Student: A metal-binding cysteine marks this site on our target, peptide deformylase from Alphaproteobacteria.

The target sequence is: MRGGRKGCGAGTPPAGVFWEQRRGRRIAICGRLDYVKGMTKRTILIHPDPRLKAIAAAVEDSGDDLRALAEDMLETMYHAPGIGLAAPQIGIGQRLIVMDCVKEEGEAPRPLAMLNPRVIAASDETSVYEEGCLSIPDQYADVTRPAEVEVAWMDVDGSAKSEVFTGLWATCVQHEIDHLDGKLFIDYLKPLKRQMITRKMQKLKRELARP

The starting nanobody is: QVQLQESGGGLVQAGGSLTLSCAVSGLTDRINFLGWFRQAPGKEREFVAAINTPRDRTYYTDSVKGRFTISRDNAKNTVFLQMNSLKPEDTAVYYCAAKYFGNFGSPFSPKNYDYWGQGTQVTVSS

A model of the two together, with the target as the first chain:
Amino acid sequence: MRGGRKGCGAGTPPAGVFWEQRRGRRIAICGRLDYVKGMTKRTILIHPDPRLKAIAAAVEDSGDDLRALAEDMLETMYHAPGIGLAAPQIGIGQRLIVMDCVKEEGEAPRPLAMLNPRVIAASDETSVYEEGCLSIPDQYADVTRPAEVEVAWMDVDGSAKSEVFTGLWATCVQHEIDHLDGKLFIDYLKPLKRQMITRKMQKLKRELARP
Amino acid sequence: QVQLQESGGGLVQAGGSLTLSCAVSGLTDRINFLGWFRQAPGKEREFVAAINTPRDRTYYTDSVKGRFTISRDNAKNTVFLQMNSLKPEDTAVYYCAAKYFGNFGSPFSPKNYDYWGQGTQVTVSS
């Protein structure tokens, strides 16, 4: 049996459960992934792949198809595991990201799905995080980003949302929005370092393709 | 809460072998790496080996490649470090550690690990 997520029970709705903005923290409804019928893990693309460098198309409408996609992405993210995932990473050229940056084992998960997310304000202050990416396995580097960002997006139910993110959430949302613009965290590195990482990824992909 | 306890350390002659074990309790699917680190007297704690928990991919510092093997048991309650062809330079306190996936940082840096064992001494004599 795969280890279940802490604090999740059988009554949790599908992975597409999203926090609505309201007073206080709503318990994110999550369950053991084995209770969510019809949800599938998606294959995460590995750099280099042209789809990781393409600009994702804006989503005009929410709907059941996008809700199902968000649910698949959350399942894929949690299983990897990761704290964020963008649709281009699974070969879908649409502006959809998912995140859950809740770190503490005693806190309820906060799965968040964003259609057409965009940064509408950014602080002058910066922070440095050593970043990694599910599409660039085992490679890490320091990246400097605004320490605080306000992001606007459309929820999968069609409602407009905005929020100010700080800390790990701020870094994560910027990292995932970059994916929608074909930018990878290694694009912030000096050319030699980026080339070395790309070469390592090409070697990995050749190894994974061997019969 | 994740708890880790190392065992299997001791005195061994150069060229010998030793298996370290790390008993892990409280492990959740939010842990993405289990690792071994070591600290020689007067030196900083350094990366030795790590295993990615979802895919069981393994990673080693260059000085131990080909000599050390990290593995897990099928119940996923124990992490092993098989150390072969031991050298006096391998003398250190060895620590088992677990990294929470909520930290972006590299699994090769001790600063990014959230849970640590108390350590077990390995001494390799000439």
């Amino acid at each position: 049996m795969r280890g279940g997520r802490k604090g999740c029970g059988a009554g949790t709705p599908p992975a597409g459960v999203f926090w609505e903005q309201r007073r206080g923290r709503r318990i994110a409804i999550c369950g053991r992934l084995d209770y969510v019928k019809g949800m599938t893990k998606r294959t995460i693309l590995i750099h280099p792949d042209p789809r990781l460098k393409a600009i994702a198309a804006a989503v005009e409408d929410s709907g059941d198809d996008l809700r199902a996609l968000a649910e698949d992405m959350l399942e894929t993210m949690y299983h990897a595991p990761g704290i964020g995932l963008a649709a281009p990473q699974i070969g879908i050229g649409q502006r959809l990201i998912v995140m859950d940056c809740v770190k503490e084992e005693g806190e309820a998960p906060r799965p968040l799905a964003m259609l057409n997310p965009r940064v509408i304000a950014a602080s002058d202050e910066t922070s440095v995080y050593e970043e990694g990416c599910l599409s660039i396995p085992d490679q890490y580097a320091d990246v400097t980003r605004p320490a605080e960002v306000e992001v606007a997006w459309m929820d999968v139910d069609g409602s407009a949302k905005s929020e100010v993110f700080t800390g790990l959430w701020a870094t994560c949302v910027q990292h995932e929005i970059d994916h929608l613009d074909g930018k990878l965290f290694i694009d912030y590195l000096k050319p030699l370092k980026r080339q070395m990482i790309t070469r390592k990824m090409q070697k990995l992909k050749r190894e994974l393709a061997r019969p | 809460q994740v708890q880790l306890q190392e065992s299997g350390g001791g005195l061994v002659q150069a060229g010998g072998s030793l298996t370290l074990s790390c008993a892990v309790s409280g492990l959740t699917d939010r842990i993405n790496f289990l690792g071994w680190f070591r600290q020689a007297p007067g030196k900083e704690r350094e990366f030795v080996a790590a295993i990615n928990t979802p895919r069981d991919r393994t990673y080693y510092t260059d000085s131990v490649k080909g000599r050390f093997t990290i593995s897990r048991d099928n119940a996923k309650n124990t992490v092993f470090l098989q150390m072969n062809s031991l050298k006096p330079e391998d003398t250190a306190v060895y620590y088992c550690a677990a990294k929470y996936f909520g930290n972006f940082g590299s699994p090769f840096s001790p600063k990014n690990y959230d849970y640590w064992g108390q350590g077990t001494q390995v001494t390799v004599s000439s």

How should I read the results?

Tutor: Every structure and change in binding here is a computational prediction, not an observation. Each round mutates the template, meaning the best nanobody so far. Numbering is sequential along each chain, with no antibody scheme.

Student: Round one changes serine 109 to arginine in CDR3. The serine has no stable target contact. What happens?

Tutor: Predicted binding is improved, and this becomes the template. Arg109 forms salt bridges with target Glu130 and Asp142, while nanobody Ser106 gains a hydrogen bond to that glutamate. A long, positive side chain probably suits this acidic pair.

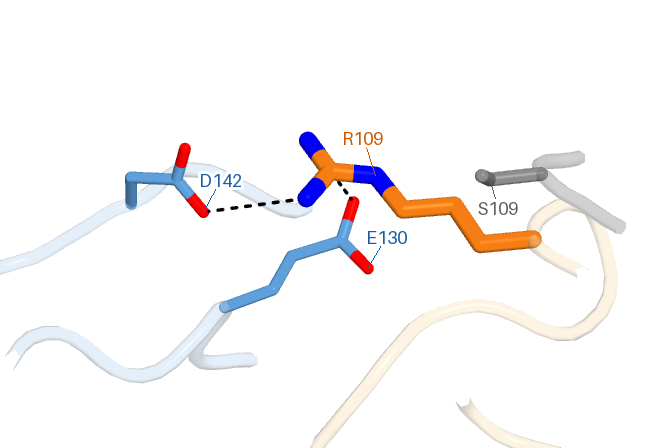
Serine 109 to arginine is shown by target Glu130 and Asp142, with the old side chain gray, the new one orange and target residues blue. In every panel, a dashed line is a polar contact in that particular model; the discussion ignores those that don't recur across predictions.

Student: Next come arginine 30 to glycine in CDR1 and proline 107 to serine in CDR3. The arginine only grazes the target loop around Glu104, and the proline rests against target Tyr140.

Tutor: Predicted binding is greatly reduced, and no reliable pose emerges. Losing the proline's rigidity and packing may matter, but the two mutations cannot be separated.

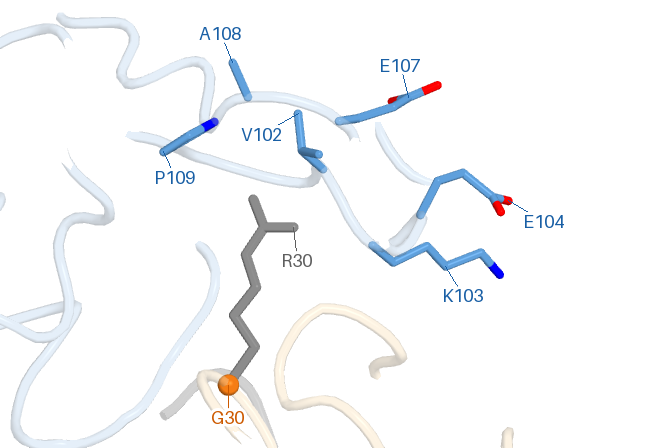
Arginine 30 to glycine is overlaid on the template's pose, near target Lys103, Glu104 and Glu107.

Student: What about tyrosine 59 to asparagine in CDR2, with serine 106 to lysine? The tyrosine hydrogen-bonds to target Asp138. The serine bonds to target Glu130 through backbone and side chain, and touches Tyr140.

Tutor: The pair sharply reduces predicted binding, leaving the nanobody's placement uncertain. Both mutations remove a hydrogen-bonding hydroxyl, so either could be responsible.

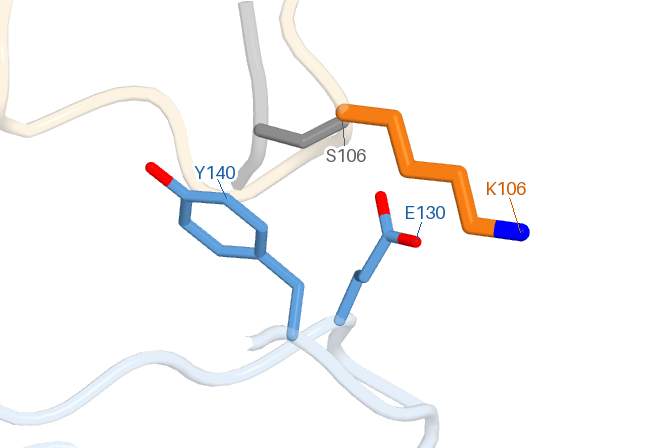
Serine 106 to lysine is shown with target Glu130 and Tyr140.

Student: And phenylalanine 104 to glycine? This CDR3 ring sits among target Ile83, Glu131, Leu168, Thr171, Cys172 and His175.

Tutor: Predicted binding is greatly reduced, with no dependable pose. Glycine presumably leaves this largely hydrophobic pocket empty.

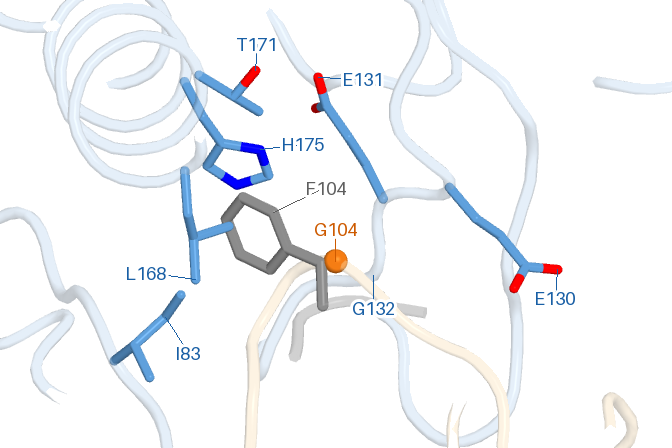
Phenylalanine 104 to glycine is shown among target Ile83, Leu168, Thr171 and His175.

Student: Round five changes arginine 57 to lysine in CDR2, where the arginine forms a salt bridge with target Asp138.

Tutor: This improves predicted binding, so Lys57 joins Arg109 in the template. The salt bridge persists. Nanobody Asn103 gains contact with target Gly82, while nanobody Phe101 loses target Ile83. These contacts do not clearly explain the gain.

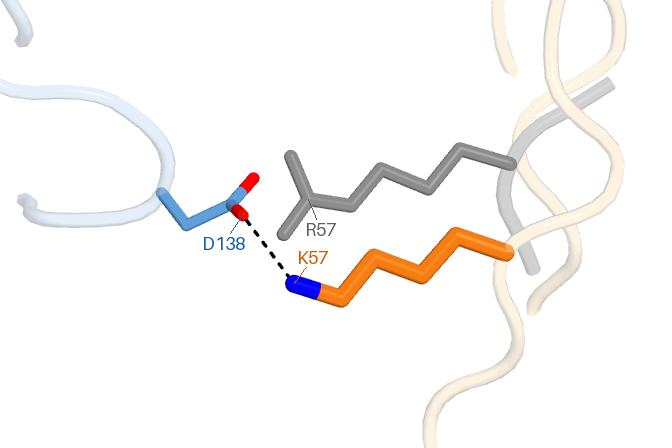
Arginine 57 to lysine is shown beside target Asp138.

Student: How does asparagine 103 to phenylalanine fare? The asparagine lies against target Gly82, Cys133 and Leu134, with backbone hydrogen bonds to Gly132 and Cys133.

Tutor: Predicted binding is reduced. Phe103 still lies along the target's cysteine loop, but loses the Cys133 bond and the Gly82 contact. The ring may be too bulky to sit as asparagine does.

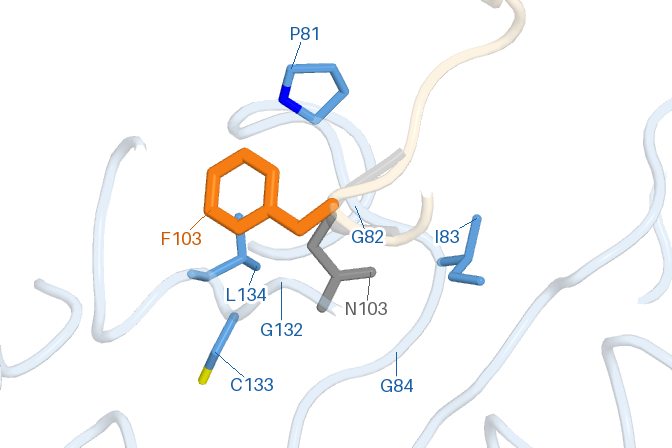
Asparagine 103 to phenylalanine is shown near target Gly82, Gly132, Cys133 and Leu134.

Student: Then serine 106 to histidine, at the position touching target Glu130 and Tyr140?

Tutor: Predicted binding is strongly reduced. His106 keeps the backbone bond and the tyrosine contact, but loses the side-chain bond to Glu130. The pose shifts, and nanobody Phe104 loses target Cys172. A small hydroxyl-bearing side chain seems to fit better.

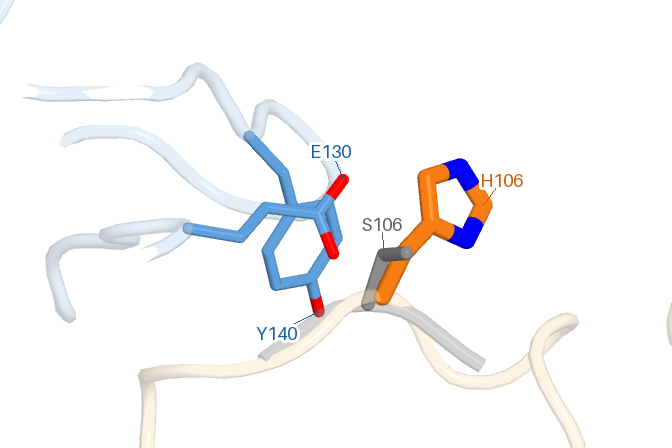
Serine 106 to histidine is shown beside target Glu130 and Tyr140.

Student: Round eight combines asparagine 103 to histidine with glycine 105 to arginine. The asparagine holds the cysteine loop, and the glycine pairs backbone to backbone with target Glu130.

Tutor: Together they greatly reduce predicted binding, and no convincing complex forms. Larger side chains may crowd both flanks of nanobody Phe104, though neither mutation is isolated.

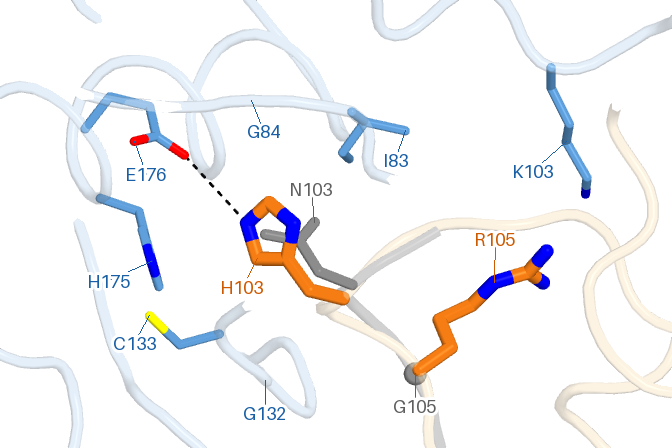
Asparagine 103 to histidine and glycine 105 to arginine are shown near target Ile83, Lys103, Cys133 and His175.

Student: What of phenylalanine 104 to leucine, where the ring spans the pocket from target Ile83 to His175?

Tutor: Predicted binding is greatly reduced. Leucine keeps target Ile83, Glu131 and Leu168 but loses Gly132, Thr171, Cys172 and His175. The pose moves, and nanobody Asn103 loses contacts too. Hydrophobicity alone appears insufficient without the ring's size and shape.

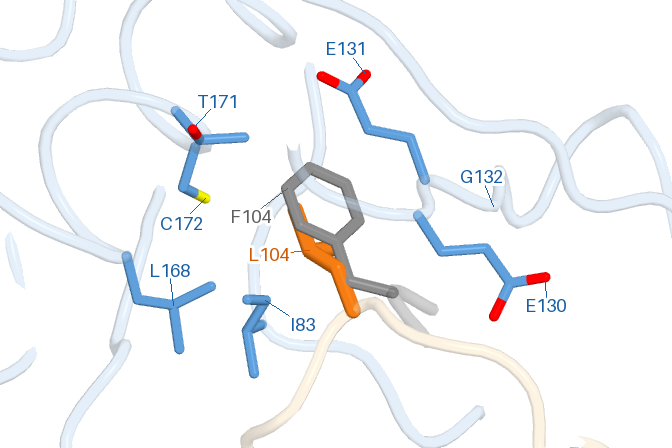
Phenylalanine 104 to leucine is shown among target Ile83, Glu131, Leu168 and Cys172.

Student: Next are phenylalanine 104 to glutamate and glycine 105 to methionine, changing the pocket residue and the backbone partner of target Glu130.

Tutor: Predicted binding is sharply reduced. In a shifted pose, Glu104 lies close to target Glu176, where the like charges probably repel. Met105 touches target Leu168 but lacks the backbone bond, and nanobody Lys57 loses its salt bridge. Both mutations may contribute.

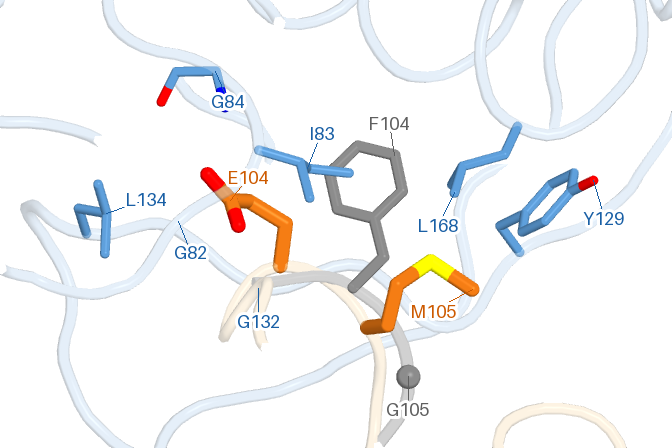
Phenylalanine 104 to glutamate and glycine 105 to methionine are shown near target Ile83, Gly132 and Leu168.

Student: And glycine 105 to tyrosine with serine 106 to valine? Both original residues hydrogen-bond to target Glu130.

Tutor: This greatly reduces predicted binding and gives no trustworthy pose. Added bulk against the target strand, the missing serine hydroxyl, or both could explain it.

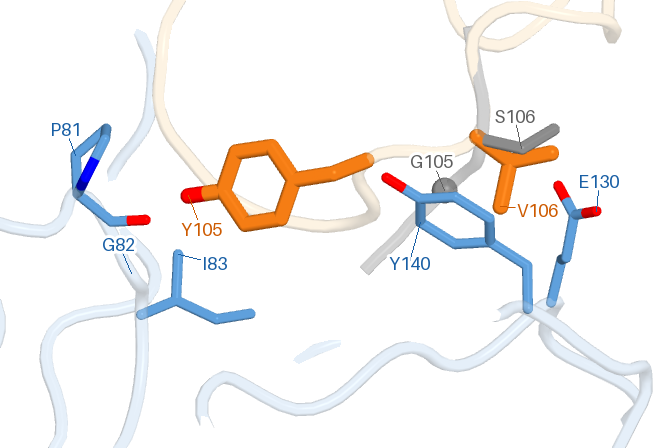
Glycine 105 to tyrosine and serine 106 to valine are overlaid on the template's pose, near target Ile83, Glu130 and Tyr140.

Student: Round twelve changes lysine 57 to methionine. The lysine pairs with target Asp138.

Tutor: Predicted binding is reduced. Methionine finds no lasting contact, and the pose shifts. Since arginine and lysine both make the salt bridge, positive charge is probably what methionine lacks.

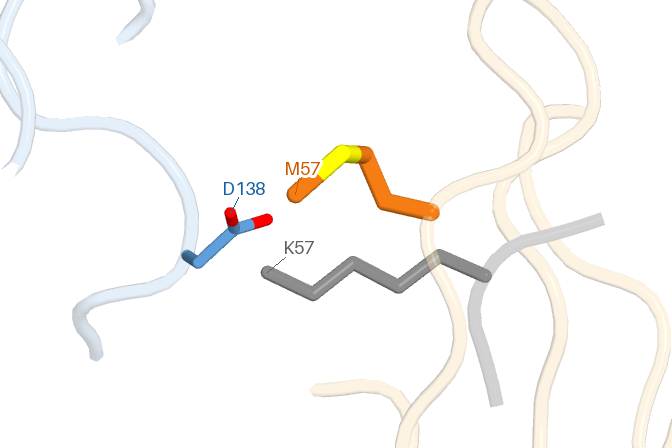
Lysine 57 to methionine is shown beside target Asp138.

Student: What about tyrosine 100 to leucine in CDR3? The tyrosine lies against target Lys103, Glu104 and Glu105, bonding to the backbone of the last.

Tutor: Predicted binding is essentially unchanged, and the template keeps tyrosine. Leucine retains only the Lys103 contact, while nanobody Leu27 picks up target Glu105, perhaps compensating.

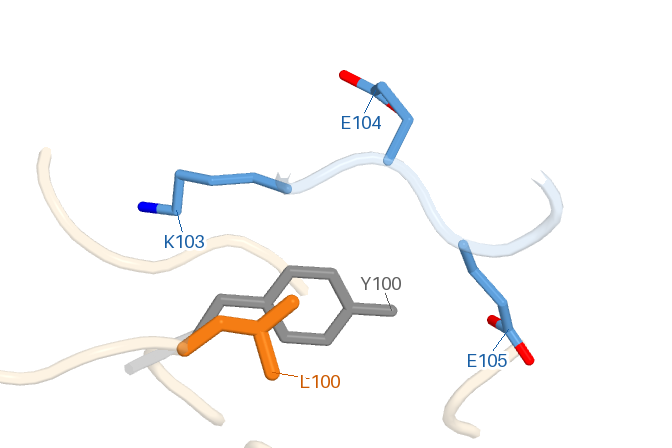
Tyrosine 100 to leucine is shown with target Lys103, Glu104 and Glu105.

Student: Then tyrosine 100 to tryptophan, against that same loop, with glycine 105 to glutamate, opposite target Glu130?

Tutor: Here predicted binding is greatly reduced. Trp100 touches only target Lys103. The new glutamate forms a salt bridge with that lysine but loses the backbone bond to Glu130. Since position 100 tolerates leucine, suspicion falls on replacing the glycine, although tryptophan could also be costly.

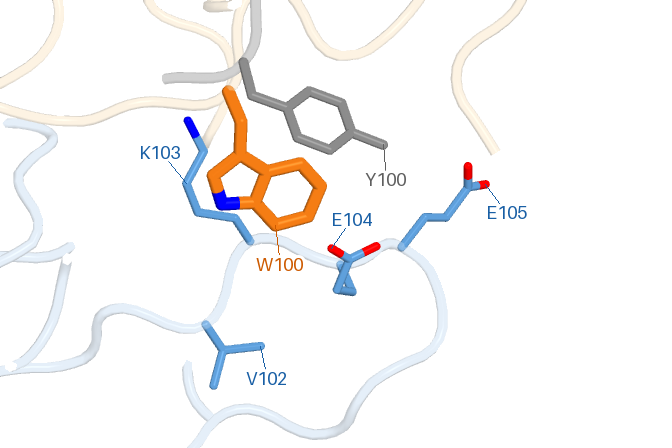
Tyrosine 100 to tryptophan is shown along target Val102 to Glu105.

Student: Round fifteen changes glycine 102 to glutamine. The glycine just brushes target Pro81, Gly82 and Ile83.

Tutor: That reduces predicted binding. Gln102 reaches target Lys103, the pose shifts, and nanobody Tyr100 and Asn103 lose hydrogen bonds to the target backbone. The long side chain may displace CDR3.

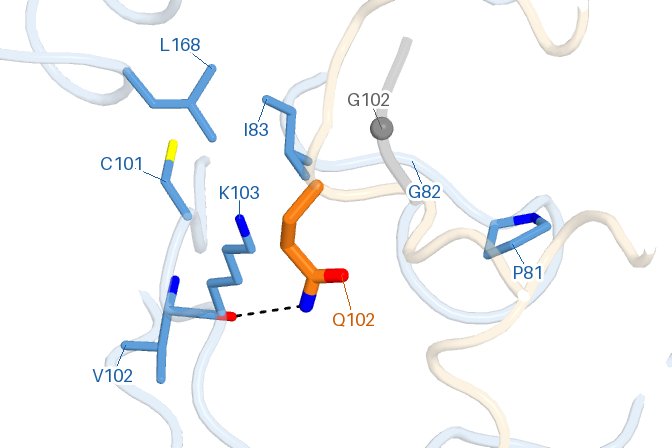
Glycine 102 to glutamine is shown near target Pro81, Gly82, Ile83 and Lys103.

Student: How about proline 54 to phenylalanine in CDR2, with glycine 102 to serine? The proline has no persistent contact in this template, and the glycine skims the target's Pro81 loop.

Tutor: Predicted binding is improved, and both mutations enter the template. The pose adjusts, with Phe54 against target Pro81 and Ser102 only grazing Ile83. Aromatic packing against proline is a plausible reason, but neither mutation can take sole credit.

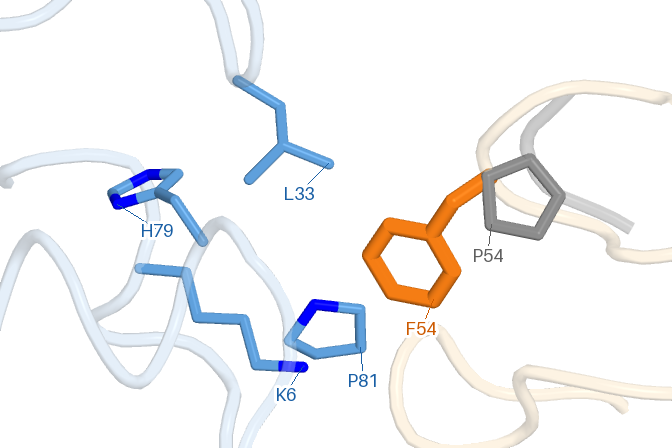
Proline 54 to phenylalanine is shown near target Leu33, His79 and Pro81.

Student: Next is arginine 30 to valine with proline 107 to tryptophan. The arginine lightly touches target Glu104 and Glu107, and the proline meets target Tyr140.

Tutor: Predicted binding is strongly reduced. Val30 has no stable contact, and Trp107 still meets Tyr140, but in a shifted pose. Proline may shape CDR3, or arginine's charge may suit the acidic loop. As in round two, the effects are entangled.

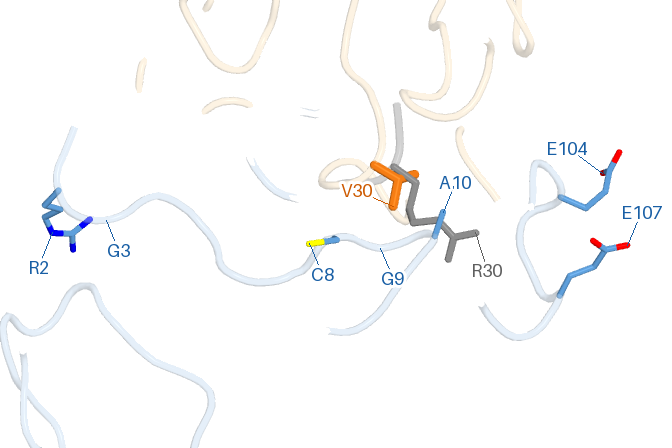
Arginine 30 to valine is shown near target Glu104 and Glu107.

Student: And serine 106 to aspartate, where the hydroxyl bonds to target Glu130 beside Tyr140?

Tutor: Predicted binding is greatly reduced, without a reliable pose. Aspartate probably replaces a hydrogen bond with repulsion from Glu130.

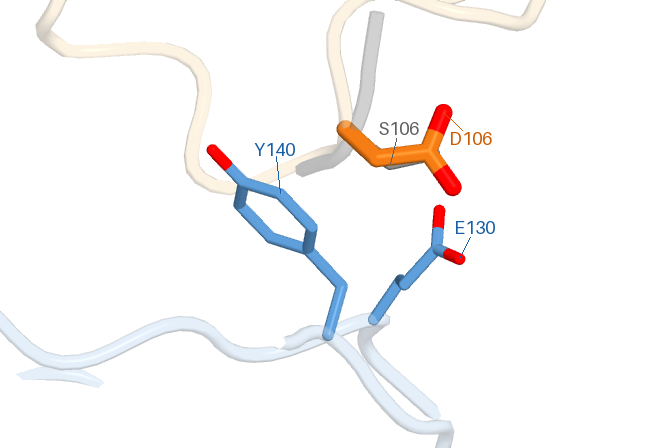
Serine 106 to aspartate is shown with target Glu130 and Tyr140.

Student: Which design is best overall?

Tutor: The template from round sixteen, whose predicted binding is greatly improved over the start. It carries serine 109 to arginine, arginine 57 to lysine, proline 54 to phenylalanine and glycine 102 to serine, and its interface is modelled with confidence.

Its sequence is: QVQLQESGGGLVQAGGSLTLSCAVSGLTDRINFLGWFRQAPGKEREFVAAINTFRDKTYYTDSVKGRFTISRDNAKNTVFLQMNSLKPEDTAVYYCAAKYFSNFGSPFRPKNYDYWGQGTQVTVSS

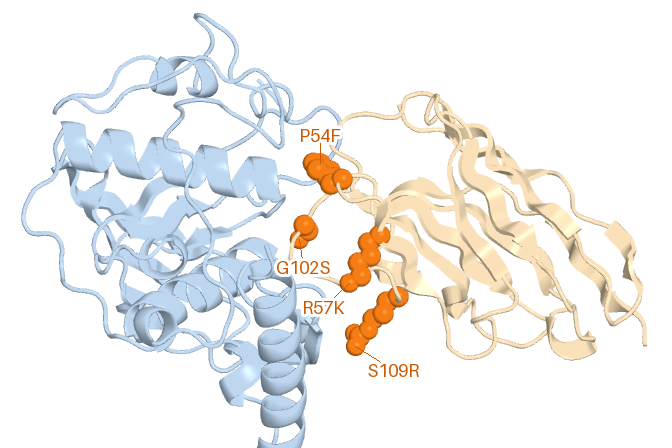
The final complex is shown with the target pale blue, the nanobody pale orange and side chains that differ from the start as orange spheres.

Student: So what does this target want from a binder?

Tutor: The predictions favor a CDR3 with Phe104 filling the pocket between target Ile83 and His175, Asn103 beside the cysteine loop, and small Gly105 and Ser106 hydrogen-bonding to target Glu130. Nanobody Pro107 and Phe108 cover target Tyr140.

They also favor positive side chains facing the target's acids: Arg109 at Glu130 and Asp142, and Lys57 at Asp138, alongside nanobody Tyr59. Phe54 and Ser102 are favored as a pair, and position 100 accepts leucine.

They argue against shrinking position 104, putting bulk or negative charge at 106, removing the charge at 57, and using glutamine at 102 or phenylalanine at 103. Replacing nanobody Arg30, Tyr59, Gly105 or Pro107 also looks risky, though that evidence comes only from paired mutations.